# Designing an antibody Fv against a HicB family antitoxin

How can a binder grip a surface where acidic side chains lie among aromatic rings? Carboxylates need water or polar partners, while rings tend to prefer nonpolar cover. That is the problem posed by this type II toxin-antitoxin system HicB family antitoxin from Gemmatimonadota.

Target: MIEYRGYTGIFEYDEEYEFFSGHIIDTRDGINFEGRTVAELKESMRHAVDDYLEFCEEKGRESPGCG

Starting Fv: VH: EVQLQQSGAELVKPGASVKLSCKASGYSFTSLYIYWVKQRPGQGPEWIGEINAHLGLTKFNEKFKSKATLTVDKSSSTAYIQLSSLTSEDSAVYYCSSKHAYFIWLQLTTYWGQGTTLTVSS VL: DVVMTQTPKFLLVSAGDRVTITCKASQSVGNNLAWYQQKPGQSPKLLIYYASNRYTGVPDRFTGSGYGTDFTFTISAVQAEDLAVYFCQQSSPFHLTFGGGTKLEIK

Predicted structure:
Amino acid sequence: MIEYRGYTGIFEYDEEYEFFSGHIIDTRDGINFEGRTVAELKESMRHAVDDYLEFCEEKGRESPGCG
Amino acid sequence: EVQLQQSGAELVKPGASVKLSCKASGYSFTSLYIYWVKQRPGQGPEWIGEINAHLGLTKFNEKFKSKATLTVDKSSSTAYIQLSSLTSEDSAVYYCSSKHAYFIWLQLTTYWGQGTTLTVSS
Amino acid sequence: DVVMTQTPKFLLVSAGDRVTITCKASQSVGNNLAWYQQKPGQSPKLLIYYASNRYTGVPDRFTGSGYGTDFTFTISAVQAEDLAVYFCQQSSPFHLTFGGGTKLEIK
């Protein structure tokens, strides 16, 4: 598992699609991230967390998916 | 708000290929998953596949794996579906649809393009 | 893949009637079930997510319930503007599948 900005991501290699698939476990609705390599996967996680936090900051806690 | 603008209607001959587009605006394109859906008259929608706009990674309904190719162009915020070896069975309205990344468990398709009508006729 | 069986396929009702539509999943999808409305010539619009939550701006007459494999969508008092095809959609696991649709017509 990997961590970024207080969020924890878990991941595994998806043999059907031949890339890594992961999601954030700290949010009610989860957040996807994917990558062909572990380096790509980590960058994708950072991108997803940053976008999530930016969205929730703009929309407030009452927005669907924030929390 | 995500807005999805699809390309215009297509009339093509059997055996040809066609490439349909879906331009996204109103949100960061690289944070989107773009879904493609086929709908024939009087039938429910069928999921074709999805593309991760960040990296171009794809997942497919097995039924469509040899029929459809999904791509993205980040510089134009546009997703594409190419349909090959067209037959009359491919005549349908094709929709692109999108969800926010943070709805992973729902995979909720909250934003829909207007649809592109494809007609395959001799 | 999860097969969604939607019934009935067609309803003809009067304004003010109560409408009930059901979807049955071939395996459990938990509460990961959505309902869409598609008016003639338009793309689908989301009405209900997580089986029972109304999307923003959706009138109270539209409700959803269910968990696991059996799901129900209800319009408590049908209005003329509700003429549409209604679909369920499951999103668990990662492949989306839709019900066959219910065409609602009003006398």

All structures and binding effects here are computed, with no experimental measurement behind them. H: and L: mark the binder's heavy and light chains, each numbered sequentially; unprefixed residues are the target's. Each variant is built on and compared with the incumbent, the best design so far.

## H:L55E and H:W105Y

What happens with an acid in CDR-H2 and a smaller ring in CDR-H3?

Prediction: The calculation strongly disfavors this variant, and no reliable pose emerges. In the incumbent, H:Leu55 rests on Glu40 and hydrogen-bonds through its backbone to Arg36, while H:Trp105 lies against Asp29. A glutamate beside Glu40 may be repelled.

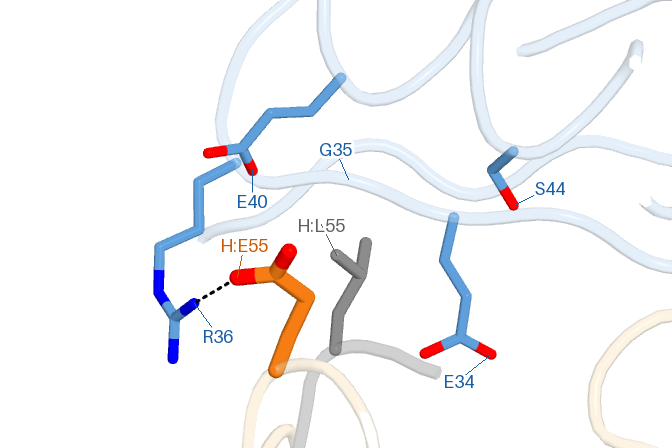
H:L55E near Arg36 and Glu40, with the old side chain gray, the new one orange and target residues blue. In every panel, a dashed line is a polar contact in that particular model; the discussion ignores those that don't recur across predictions.

## H:T58F and L:H95V

How do hydrophobic replacements in CDR-H2 and CDR-L3 fare?

Prediction: They are disfavored, and the binding mode becomes uncertain. H:Thr58 only grazes Tyr17 and Phe19, but L:His95 makes a hydrogen bond to Tyr17 that valine's side chain cannot supply.

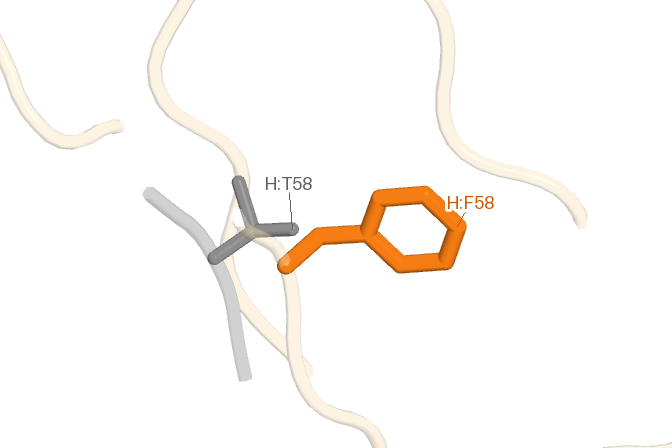
H:T58F, with no target residue close enough to draw.

## H:T30V and L:Y50F

What follows from removing hydroxyls in CDR-H1 and CDR-L2?

Prediction: The pair is disfavored by the calculation. H:Thr30 hydrogen-bonds to His47 and L:Tyr50 to Asp29, whereas neither replacement keeps a steady contact. H:Ile104 also leaves Asn32. The hydroxyls may help position the loops.

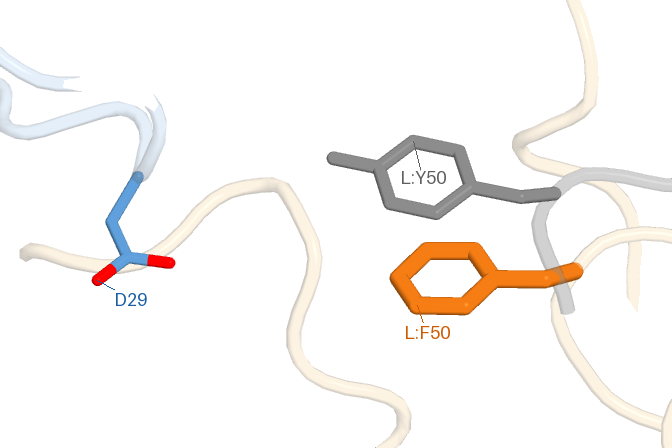
L:Y50F beside Asp29.

## H:S31I, H:Y102K, H:I104V and L:Y50F

What if CDR-H1, CDR-H3 and CDR-L2 change together?

Prediction: The variant is heavily disfavored and cannot be placed confidently. Side-chain hydrogen bonding is removed from H:Ser31, partner of His47 and Asp51, and from L:Tyr50. H:Tyr102 loses the ring that meets Tyr52 and Phe55, and H:Ile104, against His23 and Gly30 through Asn32, shrinks. Any of these could contribute.

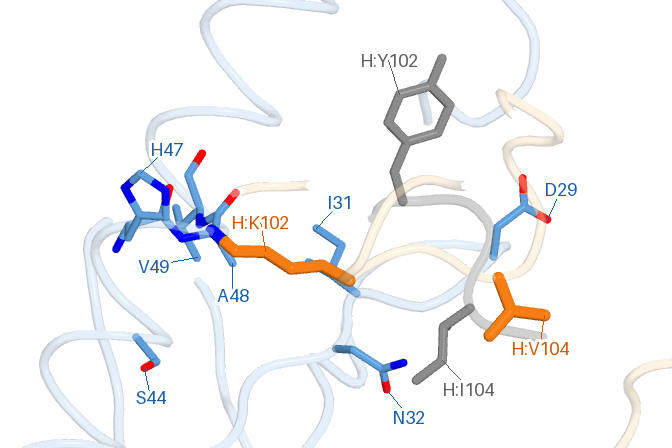
H:Y102K and H:I104V laid onto the earlier pose, near Ile31, Asn32 and His47.

## H:S31R and H:L55T

How does arginine in CDR-H1 combine with threonine in CDR-H2?

Prediction: The calculation disfavors them, leaving the pose unresolved. Arginine might complement Asp51 but could be too large for serine's place. Threonine offers Glu40 less packing surface than leucine.

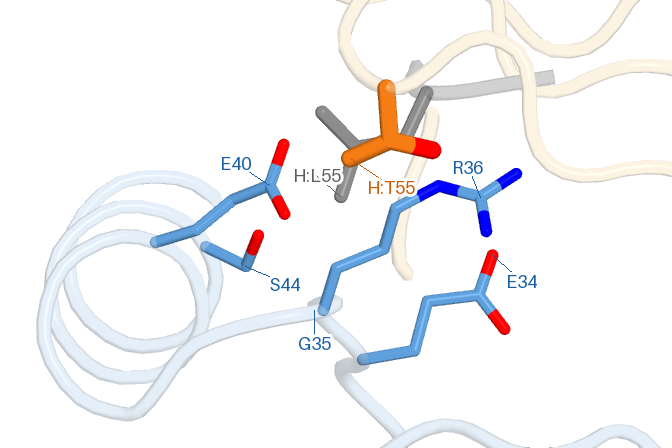
H:L55T near Arg36 and Glu40.

## H:Y33H, H:T58S, H:H100N and H:Y102R

What comes of these polar exchanges across the heavy-chain loops?

Prediction: This set is disfavored, with no dependable pose. H:Thr58 and H:His100 only brush the target, so the likelier costs involve H:Tyr33, which contacts Asn32 and hydrogen-bonds to Glu34, and the aromatic packing of H:Tyr102.

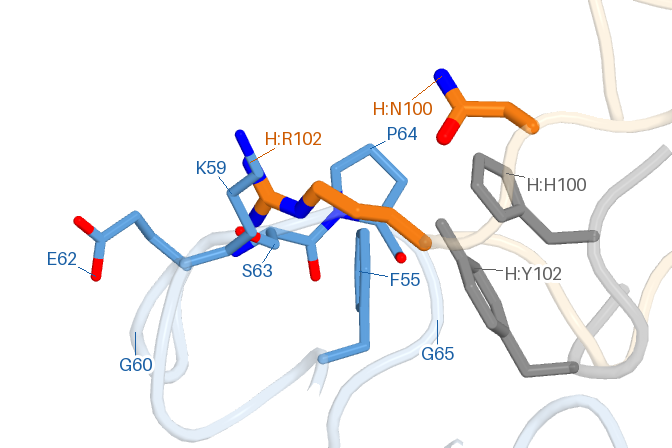
H:Y102R and H:H100N laid onto the earlier pose, near Phe55, Glu62 and Pro64.

## H:T30V and H:K59R

What does valine in CDR-H1 do alongside arginine in CDR-H2?

Prediction: The calculation is essentially indifferent, so the incumbent stays. H:Arg59 keeps lysine's packing on Tyr17 and Phe19, adding a hydrogen bond to Ser21 and a salt bridge to Glu34. H:Val30 gives up hydrogen bonding to His47, which may cancel those gains.

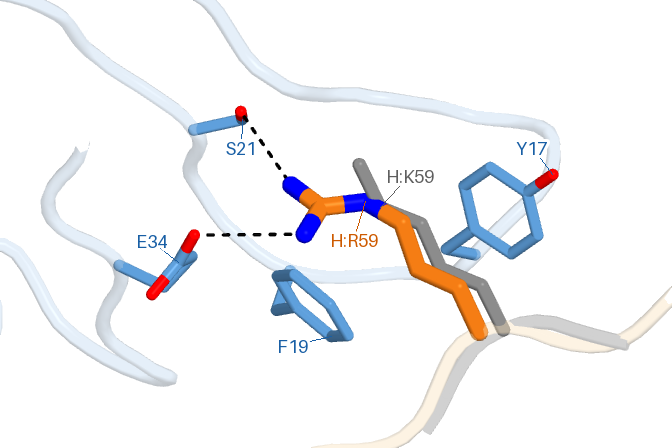
H:K59R among Tyr17, Phe19, Ser21 and Glu34.

## H:L55F and H:A101E

What about a ring in CDR-H2 and an acid in CDR-H3?

Prediction: Both together are disfavored, and the pose is uncertain. Phenylalanine may fit Glu40 less well than leucine. Glutamate brings bulk and charge where H:Ala101 just skims Gly30, Ile31 and Asn32.

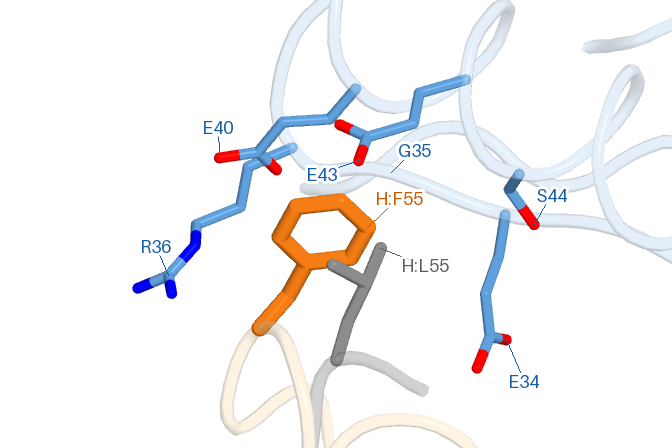
H:L55F near Arg36, Glu40 and Glu43.

## H:Y27L and H:Y102E

How does replacing tyrosines in CDR-H1 and CDR-H3 turn out?

Prediction: It is disfavored by the calculation, which finds no trustworthy pose. H:Tyr27 has only marginal contact with Asp51 and Phe55. Glutamate at H:102 seems the greater liability, trading ring packing for charge.

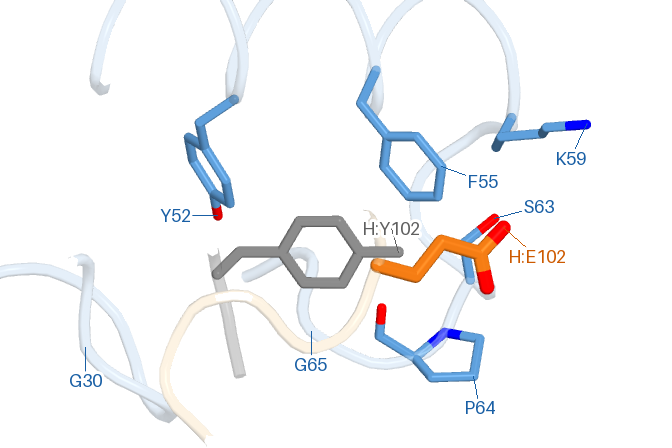
H:Y102E laid onto the earlier pose, near Tyr52 and Phe55.

## H:H54F and H:F103I

What if CDR-H2 gains a phenylalanine while CDR-H3 loses one?

Prediction: The calculation favors this variant, making it the incumbent. H:Phe54 lies against helical Glu43 and His47, forgoing histidine's hydrogen bond to Glu43. H:Ile103 meets Tyr52 and Phe55, where phenylalanine touched Pro64.

The pose shifts: H:Tyr102 now packs on Phe33 and forms a backbone-to-backbone hydrogen bond with Asn32 in a target strand, while H:His100 bonds to Asp51. These gains apparently outweigh loosened CDR-H2 contacts with Phe19 and Glu34, though neither substitution can be credited alone.

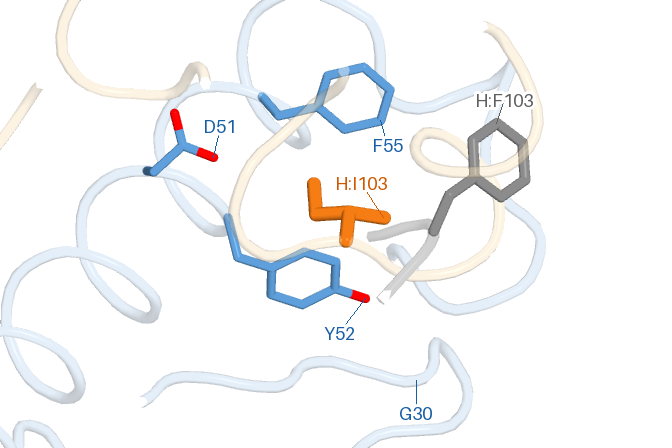
H:F103I near Asp51, Tyr52 and Phe55, with the old binder laid onto the new pose.

## H:I34V and H:Q107K

What is the effect of trimming an isoleucine and adding a CDR-H3 charge?

Prediction: The variant is neither favored nor disfavored, and is not kept. Neither residue at H:34 steadily contacts the target. H:Lys107 loses glutamine's hydrogen bond to Asn32, while H:Leu57 regains packing on Glu34.

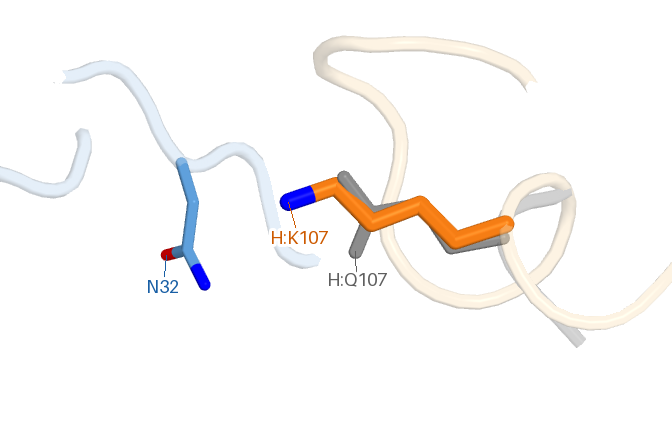
H:Q107K beside Asn32.

## H:T30I and H:L106Y

How do larger side chains in CDR-H1 and CDR-H3 fare?

Prediction: The calculation disfavors the pair. H:Ile30 packs on His47, which threonine only grazes in this pose, and H:Tyr106 meets Phe55 as leucine does. Despite other gains, H:Gln107 loses its bond to Asn32 and L:Phe94 leaves Phe19. The contacts do not clearly explain the decline.

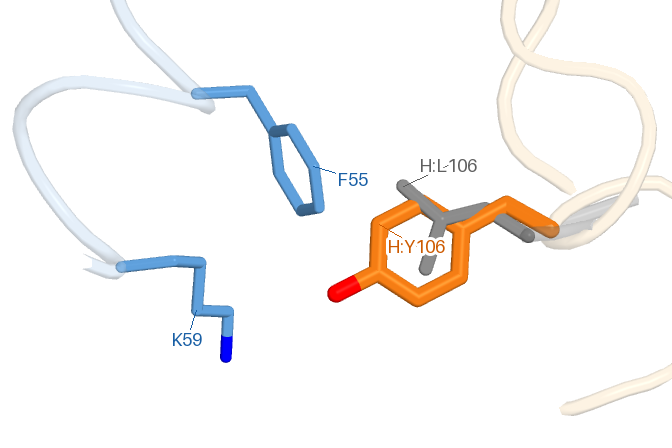
H:L106Y near Phe55 and Lys59.

## H:W105F, H:Q107K, H:L108H and L:L96I

What results from reworking CDR-H3 and CDR-L3 together?

Prediction: This combination is favored, and all its substitutions carry forward. H:Phe105 packs on Asp29 and Phe55, shedding tryptophan's hydrogen bonds to Asp29 and Ser63 and its contact with Glu62. H:Lys107 scarcely reaches Asn32, H:108 and L:96 remain without steady target contact, and H:His100 releases Asp51. The contacts leave the gain unexplained; better loop packing is one possibility.

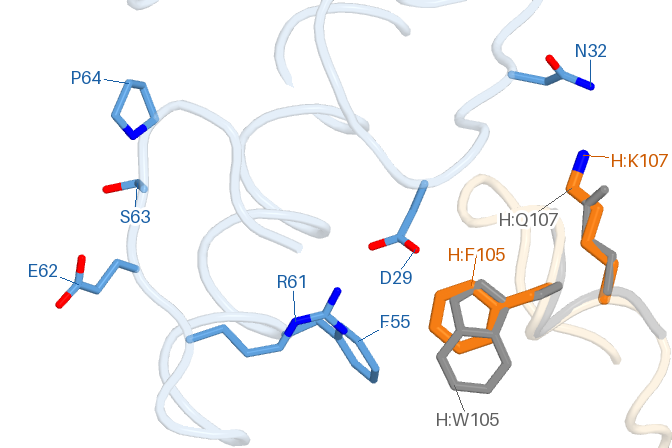
H:W105F and H:Q107K near Asp29, Asn32, Phe55 and Ser63.

## H:F54Q and H:L55Y

What happens when the CDR-H2 ring moves one position along?

Prediction: The variant is sharply disfavored by the calculation. H:Tyr55 extends leucine's Glu40 contact to Glu43 and Ser44 and hydrogen-bonds to Arg36 and Glu43. However, H:Gln54 abandons His47 and hardly meets Glu43, while H:Tyr27 and H:Thr30 lose bonds to Asp51 and His47. Covering His47 may matter more than the added polar contacts.

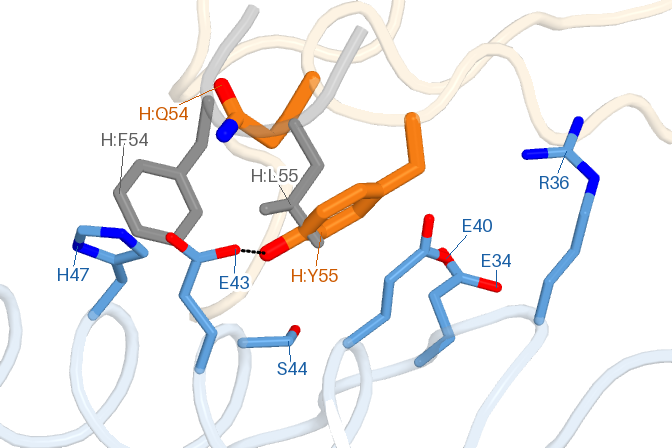
H:L55Y and H:F54Q near Arg36, Glu40, Glu43 and His47.

## H:Y33D and H:I34V

How do aspartate and valine work side by side in CDR-H1?

Prediction: The calculation favors them, giving a new incumbent. Tyrosine's hydrogen bond to Glu34 disappears, and neither new residue steadily touches the target. Elsewhere, H:Leu55 reaches Glu43, H:His100 replaces H:Tyr27 in bonding to Asp51, and H:Glu50 no longer crowds the like charge of Glu34. The benefit is probably indirect. H:I34V appeared earlier in a neutral pair, which points tentatively to H:Y33D.

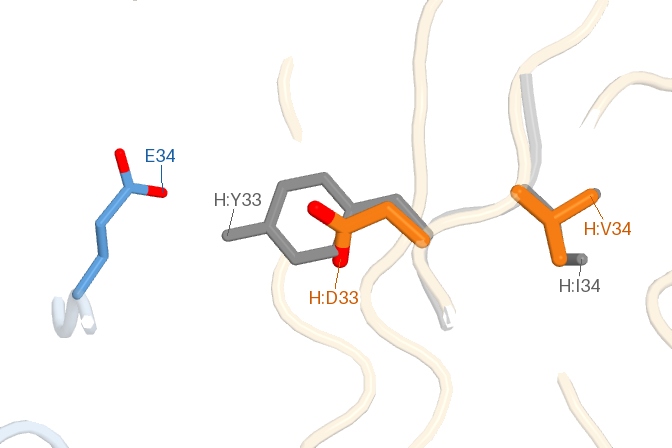
H:Y33D and H:I34V near Glu34.

## H:S31D, H:F54Y, H:Y102W and H:I104N

What if the heavy-chain loops gain polarity and a larger ring?

Prediction: They are disfavored by a wide margin. H:Tyr54 adds a hydrogen bond to Glu43, H:Trp102 extends its packing to Ser44, and H:Asn104 bonds to Asn32 where isoleucine packs. But H:Asp31, although bonded to His47, swaps serine's hydrogen bond with Asp51 for a close like charge, a plausible cause of the decline.

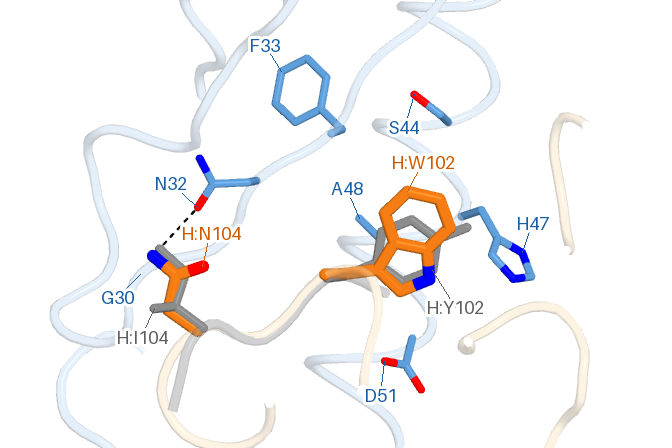
H:Y102W and H:I104N near Asn32, Phe33, Ser44 and His47.

## H:I104F and H:F105M

How does exchanging hydrophobic shapes in CDR-H3 turn out?

Prediction: The calculation strongly disfavors the exchange. H:Phe104 keeps the backbone bond to Gly30 but loses packing on Asn32. H:Met105 retains Phe55 but leaves Asp29, and H:His100 releases Asp51. Although H:Ile103 gains contact with Asp51, shape appears to matter beyond hydrophobicity.

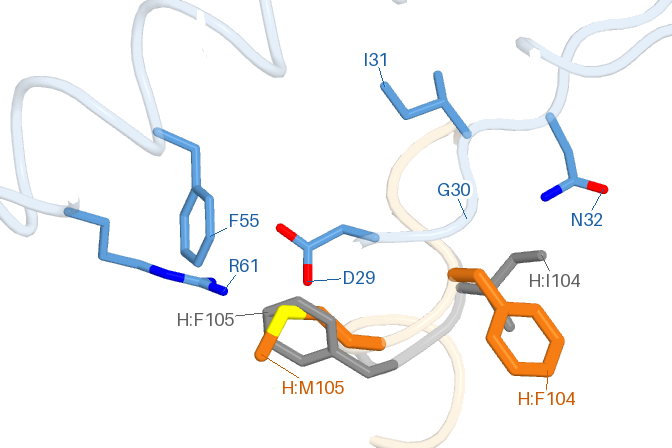
H:I104F and H:F105M near Asp29, Gly30, Asn32 and Phe55.

## What does this target want from a binder?

The best design carries H:Y33D, H:I34V, H:H54F, H:F103I, H:W105F, H:Q107K, H:L108H and L:L96I. The calculation favors it greatly over the start and models its interface confidently.

Final Fv: VH: EVQLQQSGAELVKPGASVKLSCKASGYSFTSLDVYWVKQRPGQGPEWIGEINAFLGLTKFNEKFKSKATLTVDKSSSTAYIQLSSLTSEDSAVYYCSSKHAYIIFLKHTTYWGQGTTLTVSS VL: DVVMTQTPKFLLVSAGDRVTITCKASQSVGNNLAWYQQKPGQSPKLLIYYASNRYTGVPDRFTGSGYGTDFTFTISAVQAEDLAVYFCQQSSPFHITFGGGTKLEIK

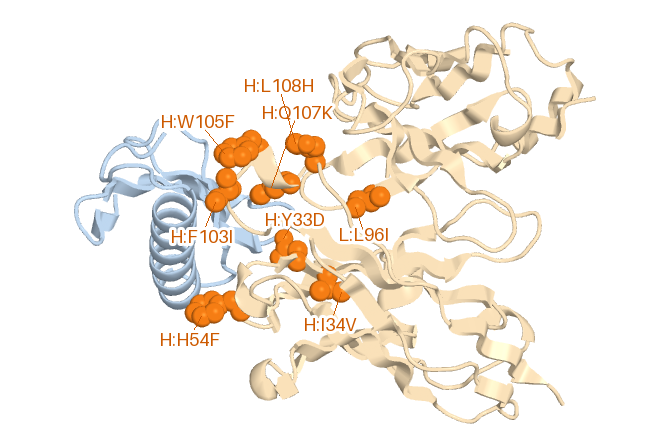
The final complex, with the target pale blue, the binder pale orange and side chains differing from the start as orange spheres.

The predictions favor a largely hydrophobic CDR-H3. H:Tyr102 lies against Phe33, His47, Ala48 and Asp51, while H:Ile103, H:Phe105 and H:Leu106 gather around Phe55. H:Tyr102 and the branched H:Ile104 anchor their backbones to Asn32 and Gly30.

Around this core, they favor a nonpolar ring at H:54 over His47, leucine at H:55 along Glu40, Glu43 and Ser44, and the hydrogen-bonding H:Ser31 and H:His100 at Asp51. H:Lys59 supplies a positive partner for Glu34, and L:Phe94 covers Tyr17 and Phe19.

They argue against acids at H:31 or H:55, charge at H:102, and trading well-fitted packing for extra hydrogen bonds. Because substitutions always come in groups, each of these preferences remains an inference.